# Fitting an antibody to a bacterial thioesterase

This site on 4-hydroxybenzoyl-CoA thioesterase, from Pseudomonadota, mixes nonpolar side chains with acidic and basic ones across strands and loops. An antibody Fv must cover the greasy patches while repaying the cost of stripping water from nearby charges. All structures and binding effects here are computed predictions, not measurements.

Target: MENAGVETLRGVVHPWFCDSMGHMSVQHQMPLLDNAVYHLLGEFGPVTEVVGDRRLGWADVRHEIQYLHELVAGDLLVLRSGLVSVGRSSLRHRTAMVRRSDGRVCTIMEGVTVRFDLDARVSIPLTDEHRARAAGLMLPSLPQSQ

Starting Fv: VH: EVKLLESGPGLVQPSQTLSLTCTVSGFTGDFYADSWVRQPPGKGLEWIAAIYFDGSTSYNSALKSRLSINRDTSKSQVFLKMNSLQTEDTAIYFCTRLMLAWAVYYWGPGTMVTVSS VL: DIQMTQSPPSLSASLGDKVTITCQASQDVHIFLAWYQQKPGKAPRQLIRYASTLALGTPSRFSGSGSGRDFSFSISNVASEDIASYYCLQFDSPQTFGAGTKLEIK

In silico complex, binder last:
């Protein structure tokens, strides 16, 4: 069964999230987007952990964000996240901030995050278990029979 | 694997009502819109109608007076009715599902509807 | 309804050429614009979503750009398998196809 990513957060646009134009500001969108990434990474186990004598985590490399529709006080939000691709040590991922009332995508973030040894401060390969879990988080593709 | 499959009468006469069914399988998710799109032979694509995840509907304004889109979510089916058929309604009719969060479209193979006396 | 003006209605190109197709919306559709390829007798295939994001399996020689009302789609290094009709689709409110562009190889 194909999944449309995973729900990573729900939120509300509170009046104090809005700027002088009455729209949810970038500075209040970023914590929701960051929290969503944590929940996506949580699908792989604890975000930080100790394996043997190594402290392991994740490091963000890149974010690209597009603000597509304005959000106003009272809007209900559902954030959904999934994977675009899986590299040797990296996850390319997307998070959509969806307005619940009409399903409109209001903000999209694409990011790259790497598996990271926190002590040695280097990226490390994803495990076979990571790759198995990632398969269920892949965003859908359109199969073409041509 | 997500599949959409249209079914319909094939041949109908002018003034009759077209009834089409789309069956969707292999899909899980929220925030989707199901649409009908037609293509007359040798011509371009024309969007006809949509029904959204919340049950709300939208219609091509030029055709709206003749159209009704409905669904049965328990059977994963979407229905199109078009009244007062004319020969110009001859086309391949496609069913689509749009995943709103990702802008991903799934298409059925289409079903040919011929309107002739 | 939002009108989509697609140009040109047809193109003739040599292998290896770069071709560009444009769509103009009658009102702001932000980035809710997709590009489709359709070969005879087949359902359309989505090549690009959100104006510029390649769908999975779309070769990198395809590209899209634009936002608001003005959008472009390009094929660099045109190949024989690119013979098809191409359509833009706005899906902001609710949906409208462009009239299409038929690409032929000369």

Numbering runs sequentially along each chain rather than following an antibody scheme. Binder residues are marked VH or VL; unmarked residues belong to the target. Each trial is compared with the parent sequence, the best design so far.

## The central strands and the Leu68–His69 loop

Problem 1. Could VH p.Ala101Pro with VL p.Thr53Ser boost predicted binding?

Solution. Yes, it likely boosts binding greatly, and both replacements carry forward. In CDR-H3, VH Ala101 only grazes Ala96, Val98 and Val105, whereas proline rests against Arg80, Ala96 and Val98. Its ring plausibly fills space and stiffens the loop. VL Ser53, in CDR-L2, makes only light contacts. The pose shifts and the VH Asp30 salt bridge to Arg80 disappears, so neither replacement can take sole credit.

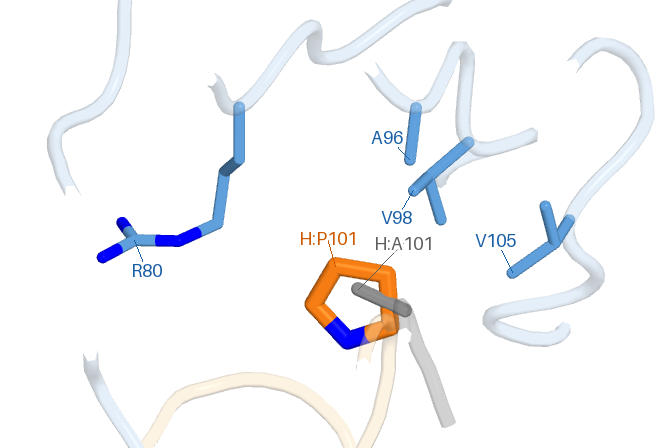
VH p.Ala101Pro beside Arg80, Ala96, Val98 and Val105, with the old side chain gray, the new one orange and target residues blue. Only one of the repeated predictions is pictured each time, with dashes for its possible hydrogen bonds; only those that persist from model to model count as bonds in the text.

Problem 2. Does VL p.His30Lys give better predicted affinity than the parent sequence has?

Solution. Yes, plainly better, and it is kept. Lysine preserves this CDR-L1 position's packing against Leu68 but gives up histidine's hydrogen bond to that residue's backbone. The contacts do not explain the gain.

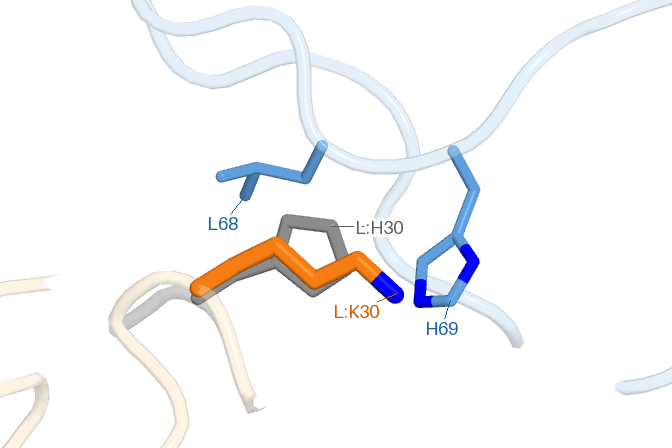
VL p.His30Lys beside Leu68 and His69.

Problem 3. Before VH p.Tyr52Arg/p.Tyr105Ser with VL p.Phe32Ile goes on the order sheet, is it expected to hurt binding?

Solution. No, it is predicted to help, and all three join the parent sequence. VL Ile32 covers Leu68 and His69 as phenylalanine does, VH position 105 makes no lasting contact either way, and VH Arg52 brings a like charge near Arg104. The benefit may lie elsewhere: VL Ser53 gains a hydrogen bond to Ser141, and VL Leu54 and Leu56 gain packing on the target's C-terminal tail.

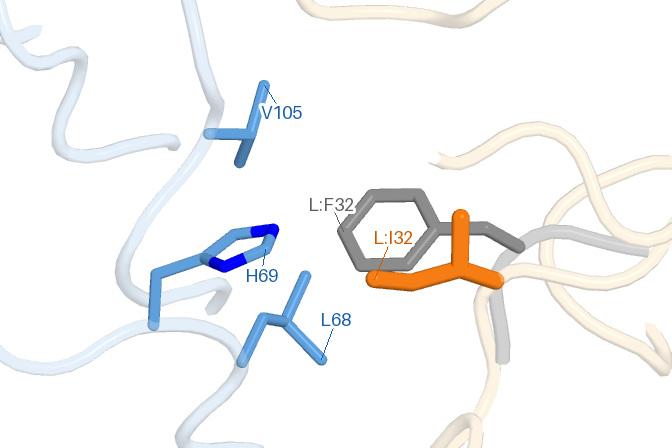
VL p.Phe32Ile beside Leu68, His69 and Val105.

Problem 4. Does VH p.Ser58Asn leave predicted affinity intact?

Solution. Yes, it is about the same, and the parent sequence stays. Neither small polar side chain holds a target contact from this CDR-H2 position.

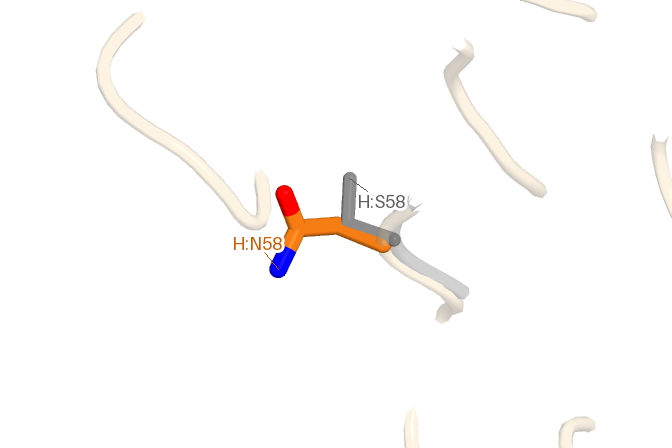
VH p.Ser58Asn, with no target residue close enough to draw.

## CDR-H3, CDR-L2 and the target's two ends

Problem 5. Does VH p.Thr28Ser/p.Gly29Phe/p.Trp102Phe represent an improvement in modelled binding?

Solution. No, a large predicted regression. VH Trp102 lies across Arg80, Ser81, Arg94, Thr95, Ala96, Leu139 and Pro140 and hydrogen bonds to the Ala4 backbone. Phenylalanine covers less and lacks the ring NH. VH Ser28 also loses threonine's hydrogen bond to Glu2, although VH Phe29 adds packing on Asn3 and Ala4. Losing the indole is a likely cause, but it is not isolated.

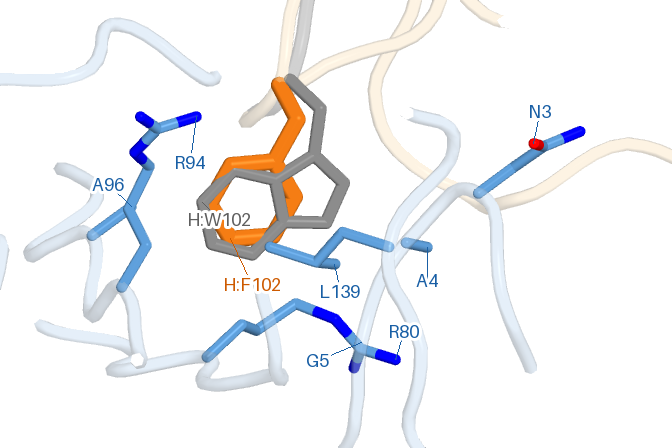
VH p.Trp102Phe among Ala4, Arg80, Arg94, Ala96 and Leu139.

Problem 6. Is predicted binding increased, decreased or unchanged by VH p.Ala33Ile with VL p.Tyr50Phe?

Solution. Plainly decreased. VL position 50 still rests on Ile108 without its hydroxyl, and VH position 33 stays out of contact. Small rearrangements may be responsible, since VL Ser53 and Leu56 both let go of Ser141.

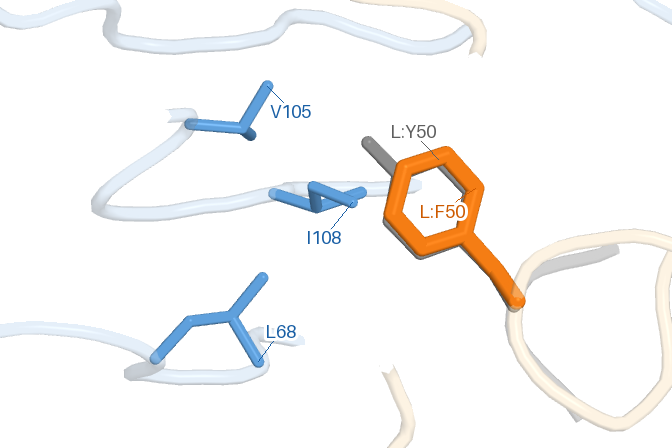
VL p.Tyr50Phe beside Leu68, Val105 and Ile108.

Problem 7. Could VH p.Arg52Leu with VL p.Tyr50Lys/p.Leu54Trp strengthen modelled binding?

Solution. No, it likely weakens binding sharply. No reliable pose emerges, so we can reason only from the parent sequence. Lysine would put a charge against nonpolar Ile108, and tryptophan might crowd Leu142 and Gln144, where VL Leu54 fits. Either could outweigh removing the like charge near Arg104.

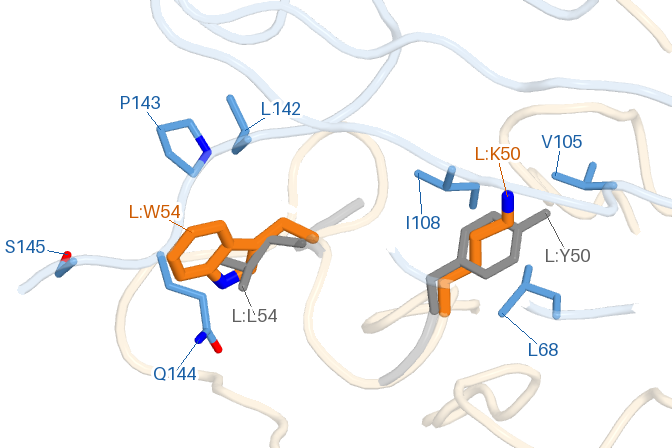
VL p.Tyr50Lys/p.Leu54Trp laid onto the parent sequence's pose, near Leu68, Ile108, Leu142 and Gln144.

Problem 8. Does VH p.Met99Glu give better predicted affinity than the parent sequence has?

Solution. No, far poorer. Methionine in CDR-H3 lies against Glu2, while glutamate hardly reaches Met1 and Glu2. VH Thr28 and Tyr106 lose their hold on Glu2 as well. An acid placed beside another acid probably unsettles the target's N-terminus.

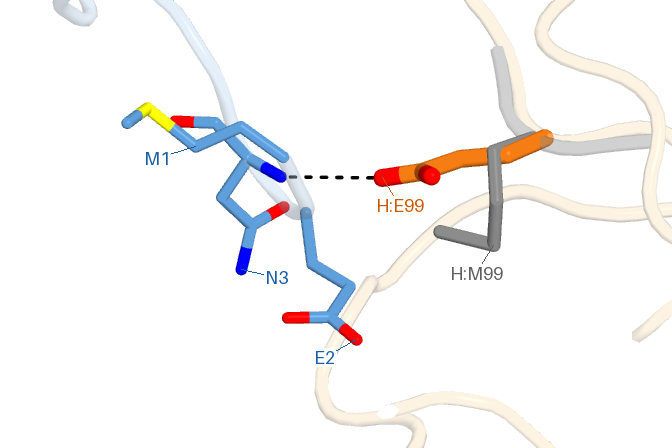
VH p.Met99Glu beside Met1, Glu2 and Asn3.

## Around the Arg100–Val105 loop

Problem 9. Before we order VL p.Asp92Gly, is it expected to hurt binding?

Solution. Yes, predicted binding suffers badly. This CDR-L3 aspartate forms a salt bridge with Arg104 and a hydrogen bond with His69. Glycine has no side chain to do either, which suggests that the carboxylate ties these two target loops to VL.

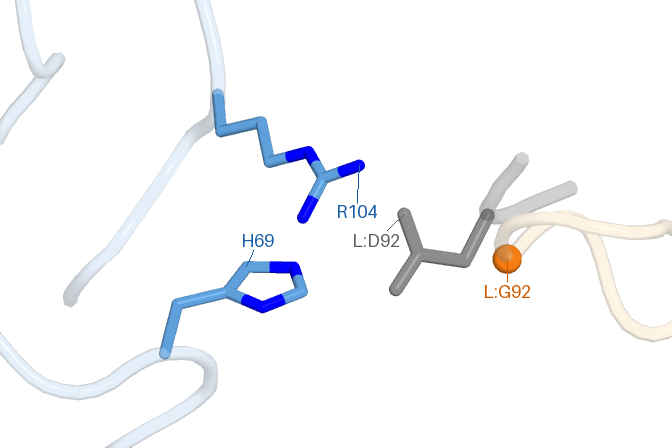
VL p.Asp92Gly beside His69 and Arg104.

Problem 10. Does VH p.Phe31Leu leave predicted affinity intact?

Solution. No, it drops steeply. The CDR-H1 phenyl ring nestles among Val78, Val98, Arg100 and Gly103, whereas leucine just brushes Val98 and Gly103. Being nonpolar is apparently not enough: this patch seems to need the ring's reach and flat face.

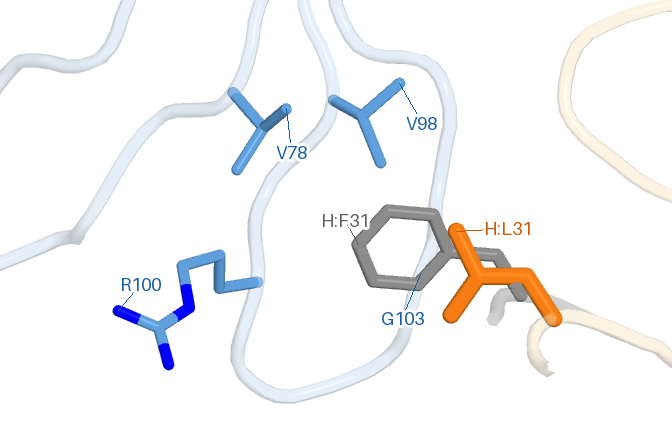
VH p.Phe31Leu among Val78, Val98, Arg100 and Gly103.

Problem 11. Does VH p.Met99Glu with VL p.Tyr50Phe improve modelled binding?

Solution. No, it is a large predicted regression. VL Phe50 keeps the Ile108 contact, but VH Glu99 leaves Glu2 and only skims Asn3. Since the glutamate alone is already very costly, this says little about the phenylalanine.

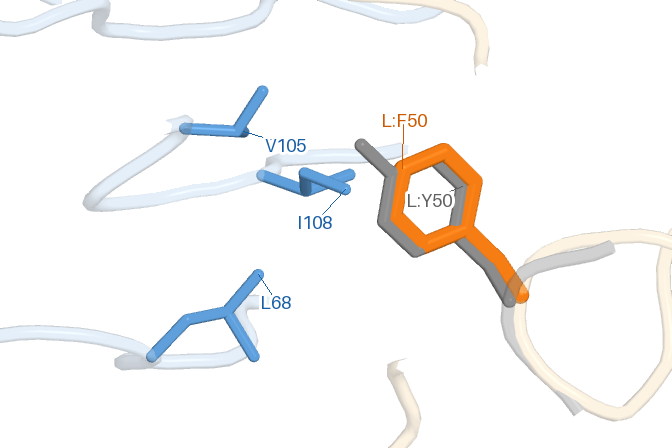
VL p.Tyr50Phe near Leu68, Val105 and Ile108.

Problem 12. Classify the predicted effect of VH p.Tyr106Ser with VL p.Tyr50Trp as increased, decreased or unchanged.

Solution. About unchanged, so the parent sequence stays. VL Trp50 extends the packing from Ile108 to Leu68 and Val105, while VH Ser106 gives up tyrosine's contact with Glu2. A gain may offset a loss, or both replacements may be nearly neutral.

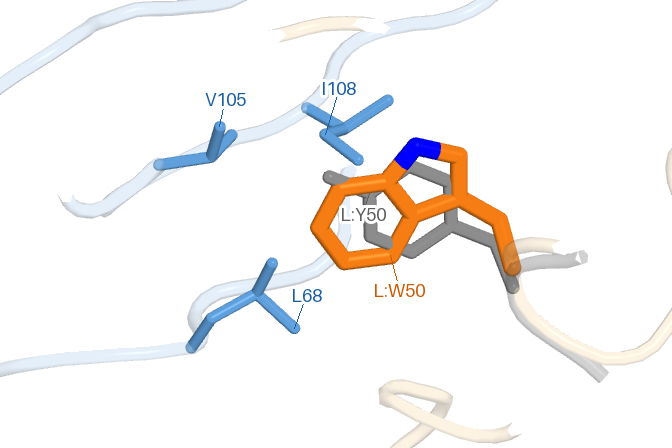
VL p.Tyr50Trp beside Leu68, Val105 and Ile108.

## The VH loops and CDR-L1

Problem 13. Could VH p.Met99Leu/p.Pro101Gln with VL p.Ile31Met boost predicted binding?

Solution. No, it likely reduces binding greatly, and the complex cannot be placed with confidence. In the parent sequence, VH Met99 meets Glu2, VH Pro101 meets Arg80, Ala96 and Val98, and VL Ile31 meets Gln66 and Leu68. Flexible, polar glutamine may suit proline's niche poorly, but the effects cannot be separated.

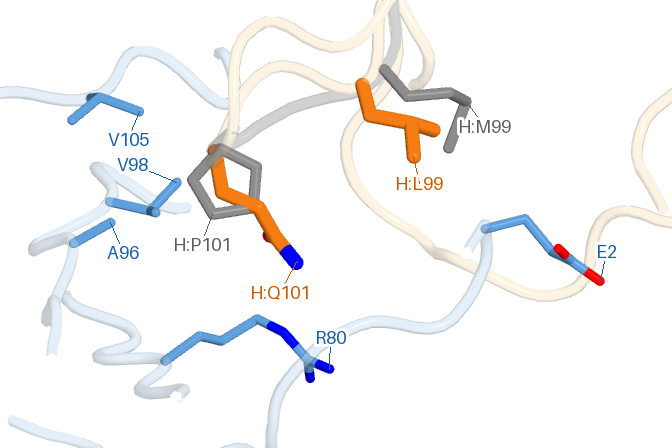
VH p.Met99Leu/p.Pro101Gln near Glu2, Arg80, Ala96, Val98 and Val105.

Problem 14. Does VH p.Phe31Tyr/p.Phe53His/p.Trp102Ile give better predicted affinity than the parent sequence has?

Solution. No, far poorer, with no dependable pose. VH Tyr31 adds a hydroxyl at the valine patch, VH His53 replaces the phenyl ring covering Asp102 and Gly103, and VH Ile102 lacks tryptophan's breadth and hydrogen bond donor. Any of these could contribute.

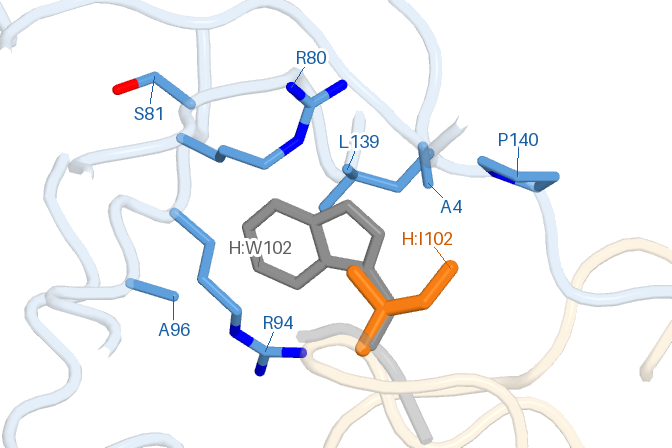
VH p.Trp102Ile among Ala4, Arg80, Ser81, Arg94, Ala96, Leu139 and Pro140.

Problem 15. Before VH p.Gly26Asn goes on the order sheet, is it expected to hurt binding?

Solution. No, it is predicted to be essentially neutral, and is not kept. Both residues only graze Glu2 from the edge of CDR-H1. VH Phe27 and Tyr106 lose their packing on Glu2, suggesting that some contacts there are expendable.

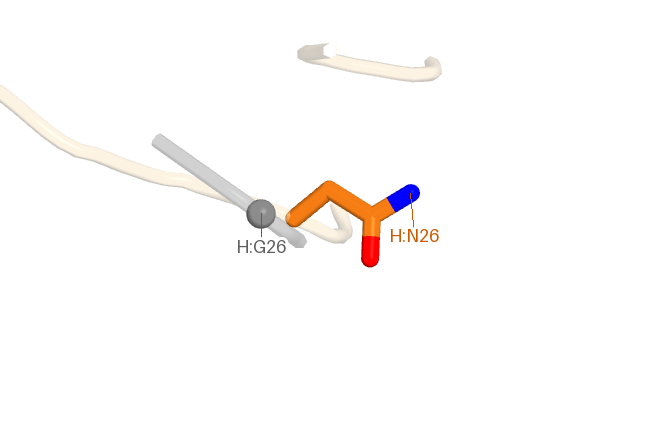
VH p.Gly26Asn, with no target residue near enough to show.

Problem 16. Does VL p.Lys30Tyr leave predicted affinity intact?

Solution. No, it falls a long way. Tyrosine packs against Leu68, as lysine and the original histidine do, so that contact does not explain the ranking. Farther off, VL Arg49 and Ser53 lose hydrogen bonds to Ser141. Lysine's flexibility or charge may suit this spot better than either ring.

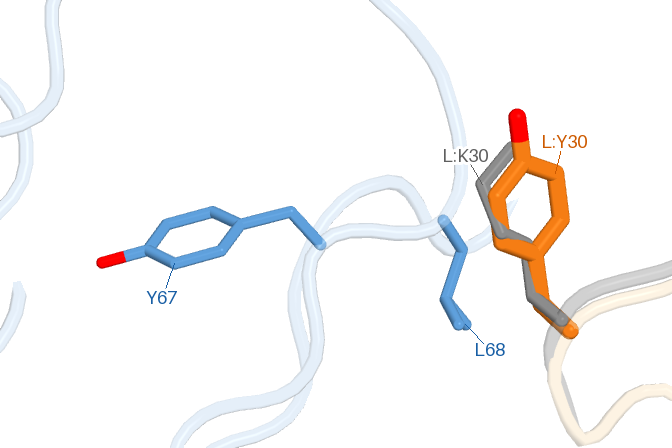
VL p.Lys30Tyr beside Tyr67 and Leu68.

Problem 17. Does VH p.Phe27Met/p.Tyr106Asp with VL p.Ser52Pro represent an improvement in modelled binding?

Solution. No, a large predicted regression. Both original VH rings lie against Glu2; methionine scarcely reaches it, and aspartate confronts it with a like charge. VL Pro52 loses serine's faint contact with Gln144, and the pose shifts. Repulsion is a plausible contributor, given that the variant with uncharged VH Ser106 holds level, though the other replacements may matter too.

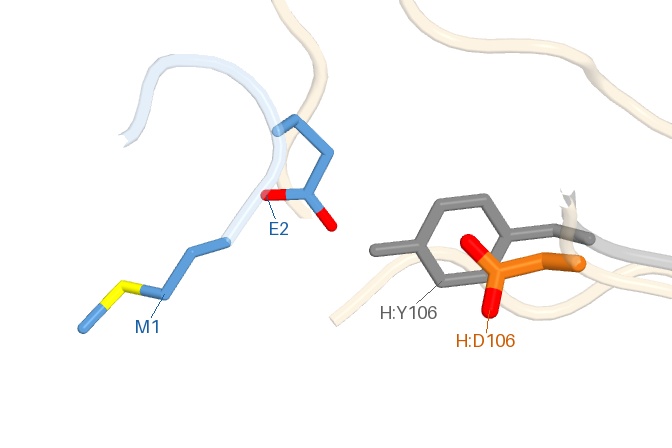
VH p.Tyr106Asp beside Met1 and Glu2.

## The whole interface

The best design comes from trial 3 and carries VH p.Tyr52Arg/p.Ala101Pro/p.Tyr105Ser with VL p.His30Lys/p.Phe32Ile/p.Thr53Ser. Its predicted binding is far better than the starting design's, and its interface is modelled with confidence.

Final Fv: VH: EVKLLESGPGLVQPSQTLSLTCTVSGFTGDFYADSWVRQPPGKGLEWIAAIRFDGSTSYNSALKSRLSINRDTSKSQVFLKMNSLQTEDTAIYFCTRLMLPWAVSYWGPGTMVTVSS VL: DIQMTQSPPSLSASLGDKVTITCQASQDVKIILAWYQQKPGKAPRQLIRYASSLALGTPSRFSGSGSGRDFSFSISNVASEDIASYYCLQFDSPQTFGAGTKLEIK

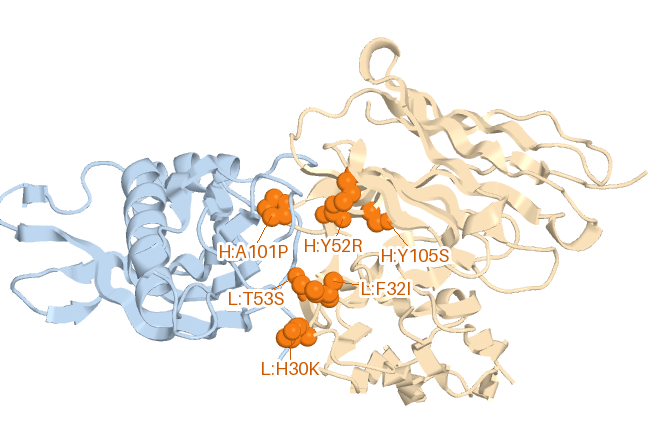
The final complex, with the target pale blue, the binder pale orange and side chains that differ from the start as orange spheres.

On the evidence of single replacements, the predictions favor a phenyl ring at VH 31 against Val78 and Val98, aspartate at VL 92 for His69 and Arg104, methionine over glutamate at VH 99, and lysine at VL 30 beside Leu68.

Less directly, they favor proline at VH 101 and tryptophan at VH 102 on the strands, an aromatic residue at VL 50 over Ile108, and VL Arg49, Ser53, Leu54 and Leu56 holding the C-terminal tail through hydrogen bonds and nonpolar packing. VH 26 and 58 tolerate asparagine without gain.

The predictions argue against placing acids beside Glu2, shrinking the aromatic side chains at VH 31 and 102, removing the carboxylate at VL 92, or putting tyrosine at VL 30.